The site on this gammaproteobacterial adhesin posed a mixed chemical problem. Its strands presented nonpolar side chains alongside exposed backbone groups, while the neighbouring helix and loops added polar and charged residues. A binder had to cover the nonpolar surface while replacing the hydrogen bonds that polar groups would otherwise make with water.

Target sequence: MITITPQAADQIRRSAEQSDAKGLALRIAARRLDDGSIDYGMGFDDQRRDDDTRITSDGVEVVISGASKDLLTGATLDYVELNPGEFHFIFINPNDPQHKPPLPA

Starting minibinder, 88 residues: SRRRRLLRRALRLLRRARESEGFLSEEEYEEVLEIAAELAREFGEEFADFYRRLRSLYERIRRGEGALAEFYFNFFLLYRRARRKERQ

This is the structural model for those sequences.
Amino acid sequence: MITITPQAADQIRRSAEQSDAKGLALRIAARRLDDGSIDYGMGFDDQRRDDDTRITSDGVEVVISGASKDLLTGATLDYVELNPGEFHFIFINPNDPQHKPPLPA
Amino acid sequence: SRRRRLLRRALRLLRRARESEGFLSEEEYEEVLEIAAELAREFGEEFADFYRRLRSLYERIRRGEGALAEFYFNFFLLYRRARRKERQ
């Protein structure tokens, strides 16, 4: 199952408060691309889907579609300073053979 | 109203992004940036930070740096905040 670090959870909660999205679950999606790497989606979502898995990590409610579940198992969502003063969400995922860290701006 | 039409355009793009798992065409990314810029003009400076953030993320996407999740996340937040302001 995916884990959300305390740093990422803090930013998710701040973002939700600032944009009137408190109480919404965080939807996380993953798809495998033609080159074998994994592409990710994330966003707040109030929709229910039949095959959703719902979990809680560090106080954040996460929903994951059935198609994404295997790809996200063992992944971590973190929020890190990639450049001075520049913070970004990253996915650390053992299922992704070609990890794509963001490049410096 | 113009604000409501902008919000409908934004919602349509968010729905397409969700259906495509966050992948948009280059033209669609540019339309998101146009909408963000117009929302900043309609709703004021607090949306300028969203526009700048989305613009920076788009440049990373163009370089293949895997910023799709973060772009979609911030576009959703922009839409929600703008929708709230329109209803007030």

All structures and binding outcomes here were computed, not measured in an assay. Each design was made from, and compared with, the best one so far, called the template. Substitutions always refer to the binder.

When Gly66Asn was made in the starting binder, predicted binding stayed about the same. The loop glycine had made no persistent contact, whereas the asparagine hydrogen-bonded to the backbone of target Ile38 and rested against target Tyr40. These added contacts brought no evident benefit, and the template was kept.

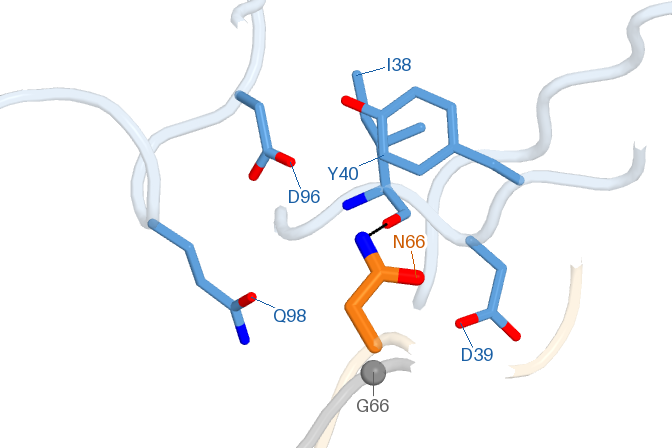
Gly66Asn is shown with the old residue in gray, the new one in orange, and target residues including Ile38, Asp39 and Tyr40 in blue. Each close-up shows one of several predicted models, with close polar atoms joined by dashes; some don't hold up in repeat predictions, and the text doesn't count them.

According to the model, Phe23Tyr, Tyr72Arg and Leu77Met together likely diminished binding greatly. In the template, binder Phe23 lay against target Arg31, binder Tyr72 against target Met42 and Gly43, and binder Leu77 against target Ser15, Ser19 and Phe44. The variant could not be placed reliably, so the loss could not be traced to any one substitution.

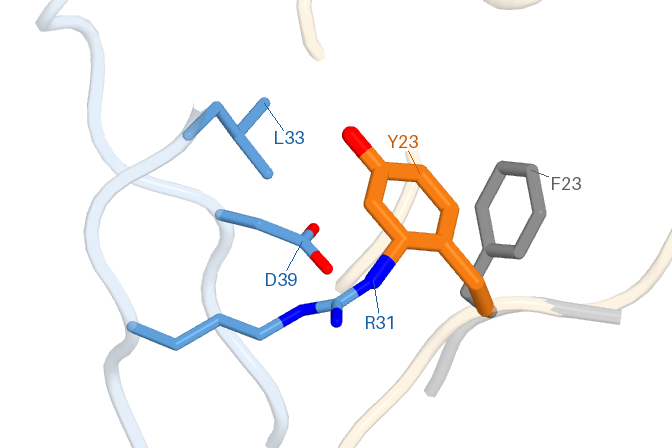
Phe23Tyr is shown with target Arg31, Leu33 and Asp39.

The design combining Arg18Tyr, Ser56Lys and Glu70Val gave a large loss of predicted affinity. Binder Arg18 and Ser56 had only grazed the target, while binder Glu70 had hydrogen-bonded to target His88 and contacted target Phe89. A valine side chain cannot form that bond, but without a dependable model of the complex the cause remained open.

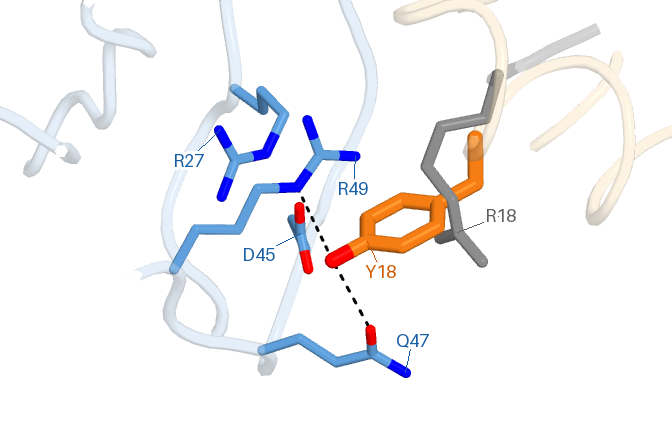
Arg18Tyr is shown with target Arg27, Asp45, Gln47 and Arg49.

Versus the template, Arg80Leu was predicted to bind far worse. The arginine, in helix 4, had leaned on target Ser19 and hydrogen-bonded to the backbone of target Asp20. The leucine variant had no well-defined binding mode, and these few contacts did not account for so large a loss. The starting binder remained the template.

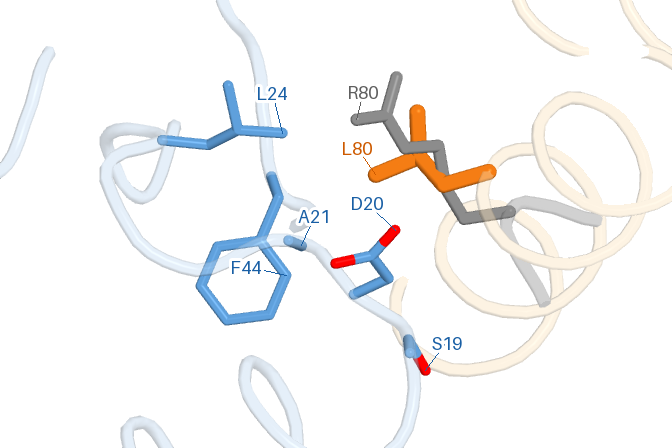
Arg80Leu is shown with target Ser19, Asp20, Ala21, Leu24 and Phe44.

Modelled binding strength for the design with Ile61Arg, Gly66Asn and Arg84Lys was far higher than for the template. The substituted residues explained little: position 61 made no persistent contact before or after, Asn66 only brushed target Ile38 to Tyr40, and Lys84 lost the arginine's contact with target Asp20. Elsewhere, binder Arg53 gained hydrogen bonds to target His88 and the backbone of target Phe87, and binder Ala69 switched its backbone pairing from target Tyr40 to Met42. No single substitution could be credited, and all three were carried forward.

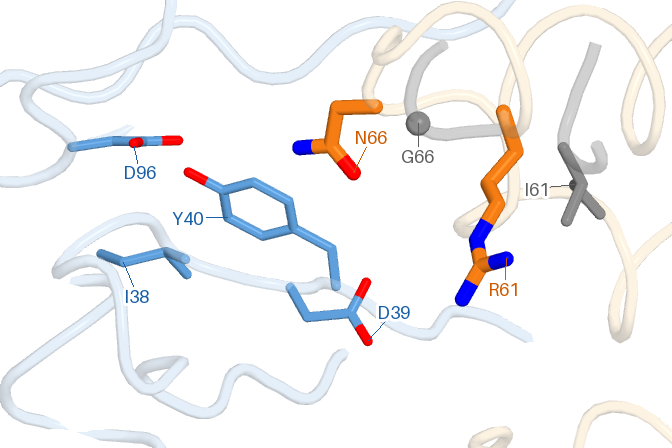
Gly66Asn and Ile61Arg are shown with target Ile38, Asp39, Tyr40 and Asp96.

For Phe76Gln, the computed verdict on binding was favorable. The phenylalanine in helix 4 had contacted target Leu24 and Phe44. The glutamine lay against target Gly43 and Phe44 and hydrogen-bonded to the backbone of the latter. Its amide probably suited this strand because it could satisfy a backbone polar group, which a phenyl ring could only cover. This design became the template.

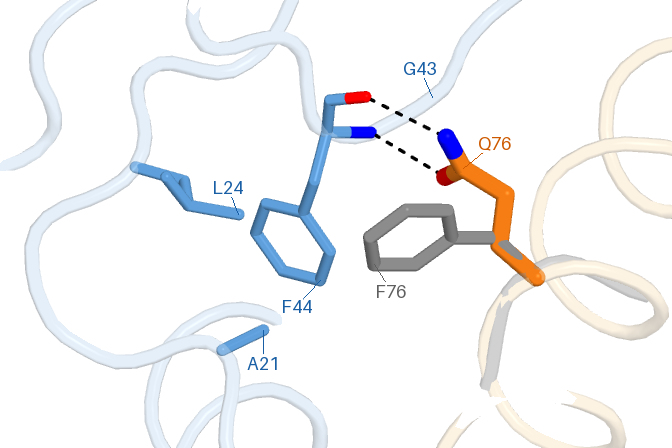
Phe76Gln is shown with target Ala21, Leu24, Gly43 and Phe44.

When Arg18His and Arg80His were introduced, predicted binding hardly moved. Binder Arg18 had by now formed salt bridges with target Asp45 and Asp46, which His18 exchanged for hydrogen bonds to target Asp45 and Gln47. Binder His80 still touched target Ser19 but lost the bond to the target Asp20 backbone. Hydrogen bonds gained elsewhere may have offset these losses. Neither substitution was retained.

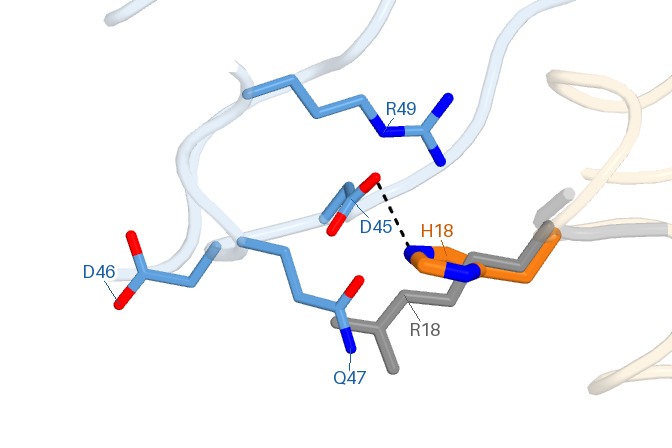
Arg18His is shown with target Asp45, Asp46, Gln47 and Arg49.

The model indicated that Arg60Lys likely had no effect on binding. The arginine in helix 3 had only skimmed target His88, whereas the lysine formed a salt bridge with target Glu86. Surface ion pairs often repay little more than the cost of displacing water, which may have applied here. The template was unchanged.

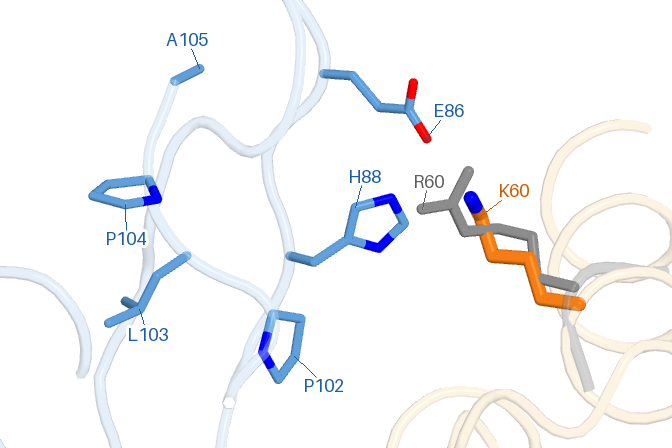
Arg60Lys is shown with target Glu86, His88 and Pro102 to Ala105.

The Arg87Asn design showed approximate parity in predicted affinity. Near the end of helix 4, the arginine had made marginal contact with target Asp20, and the asparagine made none that persisted. The position appeared too peripheral to matter, and the arginine was kept.

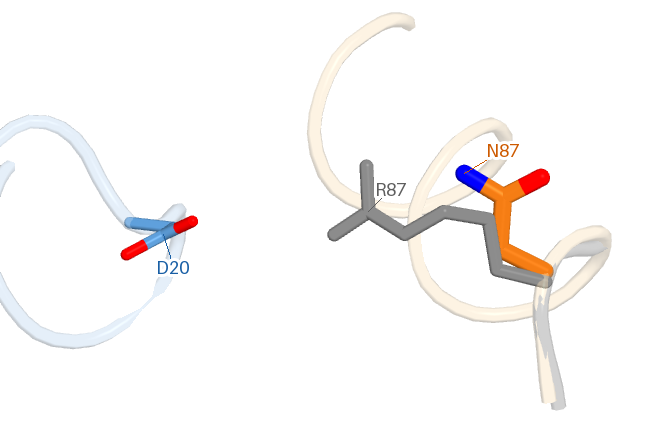
Arg87Asn is shown with target Asp20.

Relative to the template, the design with Arg60Trp and Arg81Gln was predicted to bind better. Where Arg60 had scarcely reached target His88, the broad indole ring settled against target Leu82 and His88. Position 81 traded a hydrogen bond to the backbone of target Gln18 for packing and a hydrogen bond with target Ser19. Either change could have improved the fit, and both entered the template.

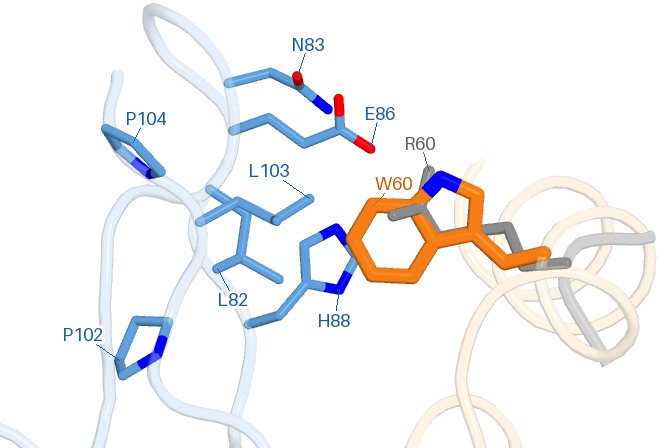
Arg60Trp is shown with target residues including Leu82, Glu86 and His88.

Computed binding strength for Arg80Leu, made on this newer template, seemed level with that of its parent. The leucine kept contact with target Ser19 but gave up target Ala21 and the bond to the target Asp20 backbone. Meanwhile, binder Lys84 formed a salt bridge with target Asp20. That compensation may explain why a substitution so costly in the starting binder was tolerated here, although the two backgrounds also differed elsewhere. It was not adopted.

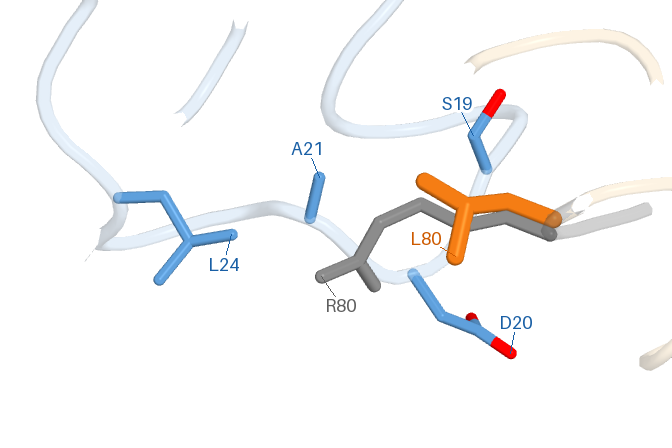
Arg80Leu is shown with target Ser19, Asp20, Ala21 and Leu24.

For Glu19Ala, Asp49Pro and Arg80Leu together, the predicted effect on binding was neutral. Binder position 19 remained at the fringe of target Arg49, and binder position 49 had no lasting contact in either form. Leu80 again touched only target Ser19, while binder Lys84 again paired with target Asp20. The template stood.

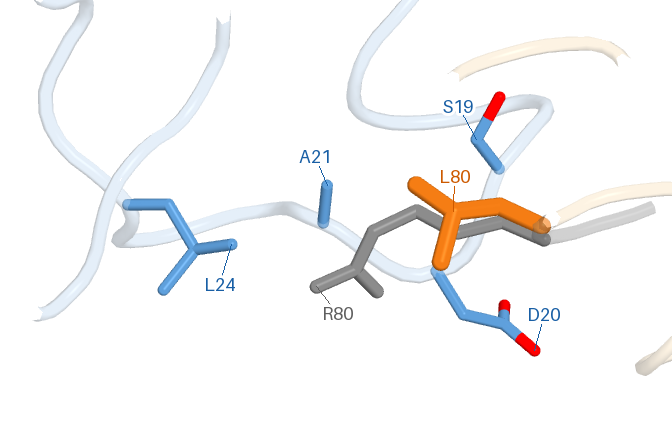
Arg80Leu is shown in this design with target Ser19, Asp20, Ala21 and Leu24.

When Arg18Tyr and Glu70Tyr were made together, predicted binding fell sharply. Binder Arg18 had paired with target Asp45 and Asp46, and binder Glu70 had hydrogen-bonded to target His88 and the backbone of target Phe89. No trustworthy complex emerged, as with the earlier design that altered both positions, and their contributions could not be separated.

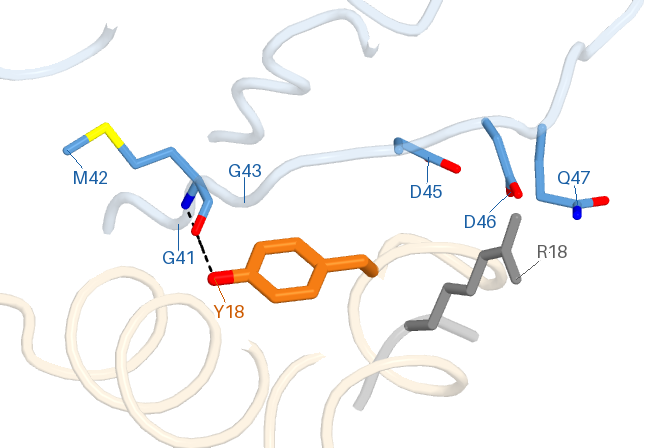
Arg18Tyr is shown with target Gly41 to Gly43 and Asp45 to Gln47.

By the model's account, Arg18Ala likely left binding unchanged. The alanine lost the salt bridges to target Asp45 and Asp46 and only just reached target Gln47, so those ion pairs appeared dispensable. By inference, the preceding loss arose from replacing binder Glu70, from placing a bulky ring at position 18, or from both. The template kept its arginine.

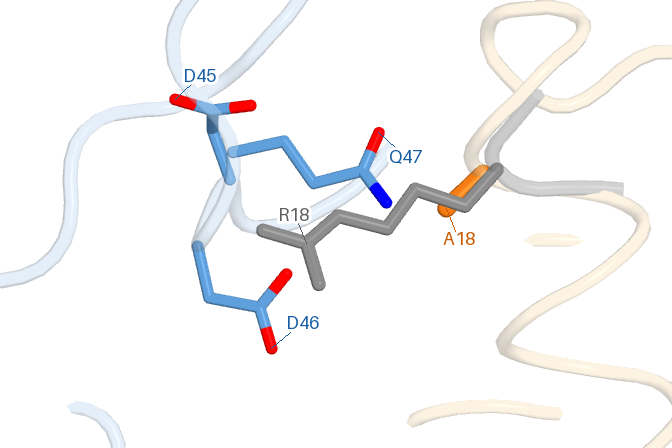
Arg18Ala is shown with target Asp45, Asp46 and Gln47.

The Leu39Ile design yielded a gain in predicted affinity. Neither residue, in helix 2, made persistent contact with the target, so direct contacts did not explain the result. Elsewhere, binder Leu57 came to rest on target His88, and the binder's Gly64 backbone and Glu65 gained hydrogen bonds to target Gln98 and His99, respectively, while binder Asn66 and Ala69 lost contacts. The β-branched side chain may have adjusted the binder's internal packing. The substitution was carried forward.

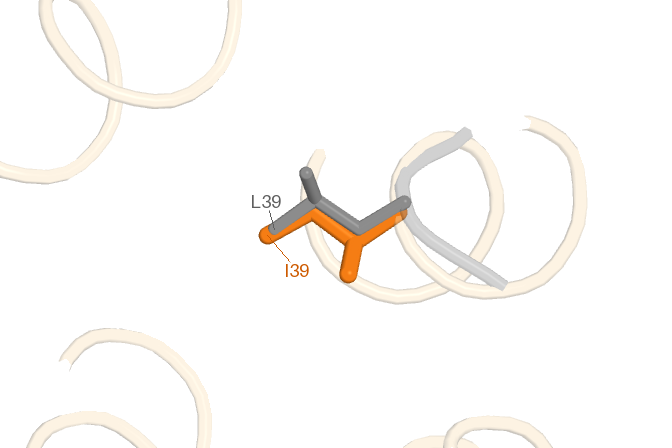
Leu39Ile is shown, with no target residue near enough to be drawn.

Compared with the template, the design with Arg61Met, Asn66Gln and Phe73Met was predicted to bind far worse. Binder Arg61 had by now formed a salt bridge with target Asp39, despite the nearby like charge of target Arg31, and methionine lost it. Position 66 stayed marginal. Binder Met73 preserved the backbone pairing with target Met42 but no longer reached target Ser15 and Leu26 as the ring had. Poorer filling of this largely nonpolar pocket was a plausible cause, though not an isolated one.

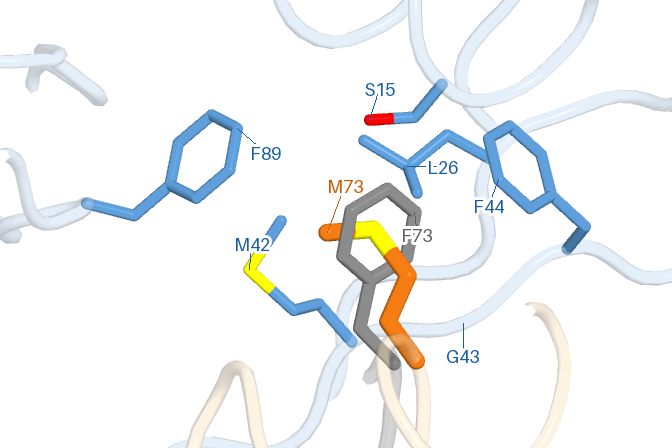
Phe73Met is shown with target Ser15, Leu26, Met42, Gly43, Phe44 and Phe89.

Expected binding strength for Phe23Asp seemed lower than for the template. The loop phenylalanine had spanned target Ala29, Ala30, Arg31, Asp39 and Tyr40. The aspartate engaged only target Arg31, forming a salt bridge, and the binder shifted on the target, losing contacts made by its Arg18 and Glu21. The ion pair apparently could not replace the broad packing of the ring.

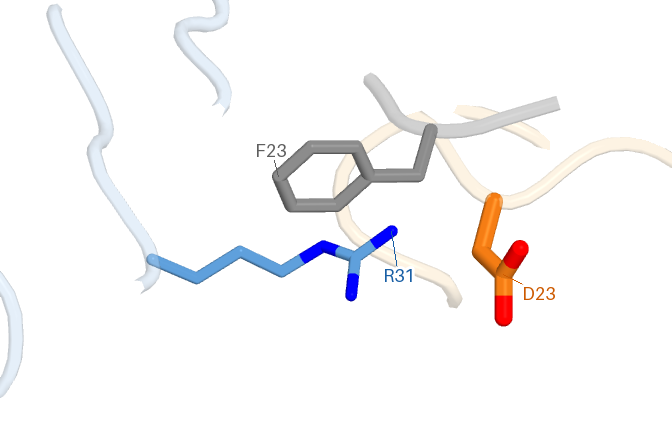
Phe23Asp is shown with target Arg31, with the old binder laid onto the new pose.

For Arg18Phe, Glu21Leu and Leu77Val together, the computed verdict was strongly unfavorable. Binder Glu21 had formed salt bridges with target Arg27 and Arg49 and a hydrogen bond with target Ser65, whereas leucine merely brushed target Ala29. Phe18 left the target's aspartates for target Arg27, and the shorter Val77 touched target Ser19 instead of Ser15 and Phe44. Because alanine had been tolerated at position 18, losing that arginine's salt bridges was unlikely to be the whole cause, but the other effects could not be disentangled.

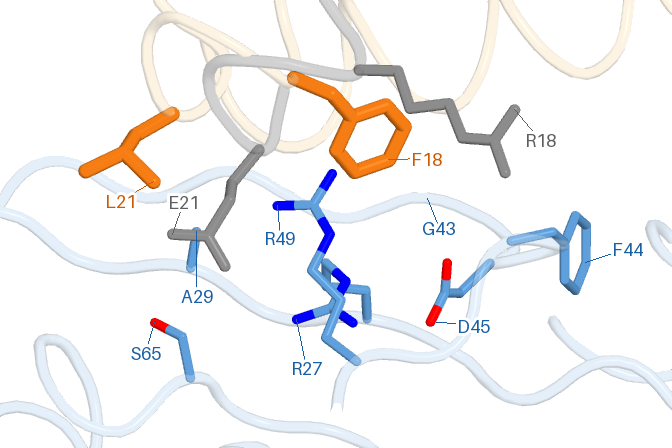
Glu21Leu and Arg18Phe are shown with target residues including Arg27, Ala29, Asp45, Arg49 and Ser65.

The best design overall carried Leu39Ile, Arg60Trp, Ile61Arg, Gly66Asn, Phe76Gln, Arg81Gln and Arg84Lys. It was predicted to bind far better than the starting binder, and its interface was modelled with confidence.

Final sequence: SRRRRLLRRALRLLRRARESEGFLSEEEYEEVLEIAAEIAREFGEEFADFYRRLRSLYEWRRRGENALAEFYFNFQLLYRQARKKERQ

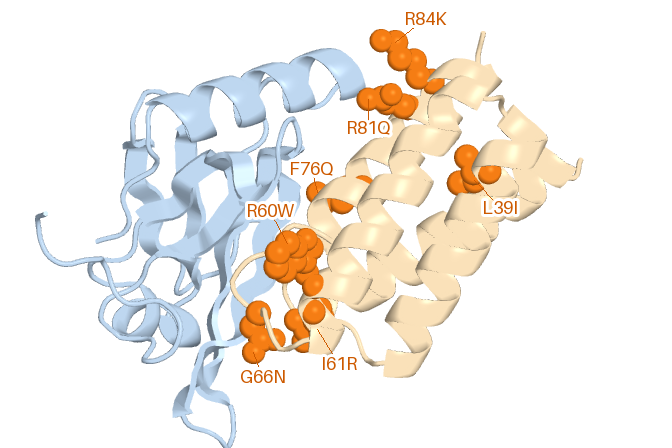
The final complex is shown with the target in pale blue, the binder in pale orange, and side chains that differ from the start as orange spheres.

The predictions favored a binder whose helix 4 combined nonpolar bulk with backbone recognition. Binder Phe73 filled the space among target Leu26, Met42, Phe44 and Phe89, with binder Leu77 beside it, although neither was varied alone. At position 76, an amide able to bond to the target Phe44 backbone was preferred to an aromatic ring, whereas at position 23 a ring was preferred to a carboxylate. Around this centre, the favored binder placed Glu21 between target Arg27 and Arg49, Arg53 and Glu70 at target His88, Arg61 at target Asp39, and Gln81 at target Ser19. Support for these residues, and for binder Trp60, came only from contacts or combined substitutions. Isoleucine at binder position 39 helped from outside the interface.

The predictions disfavored trading broad packing for a single salt bridge, as well as combinations that shrank binder Phe73 or Leu77, or that removed binder Glu21 or Glu70 while placing a ring at position 18. Binder position 18 otherwise accepted alanine or histidine, position 87 accepted asparagine, and position 80 accepted leucine only in a later template. An extra polar contact at the rim did not by itself improve predicted binding.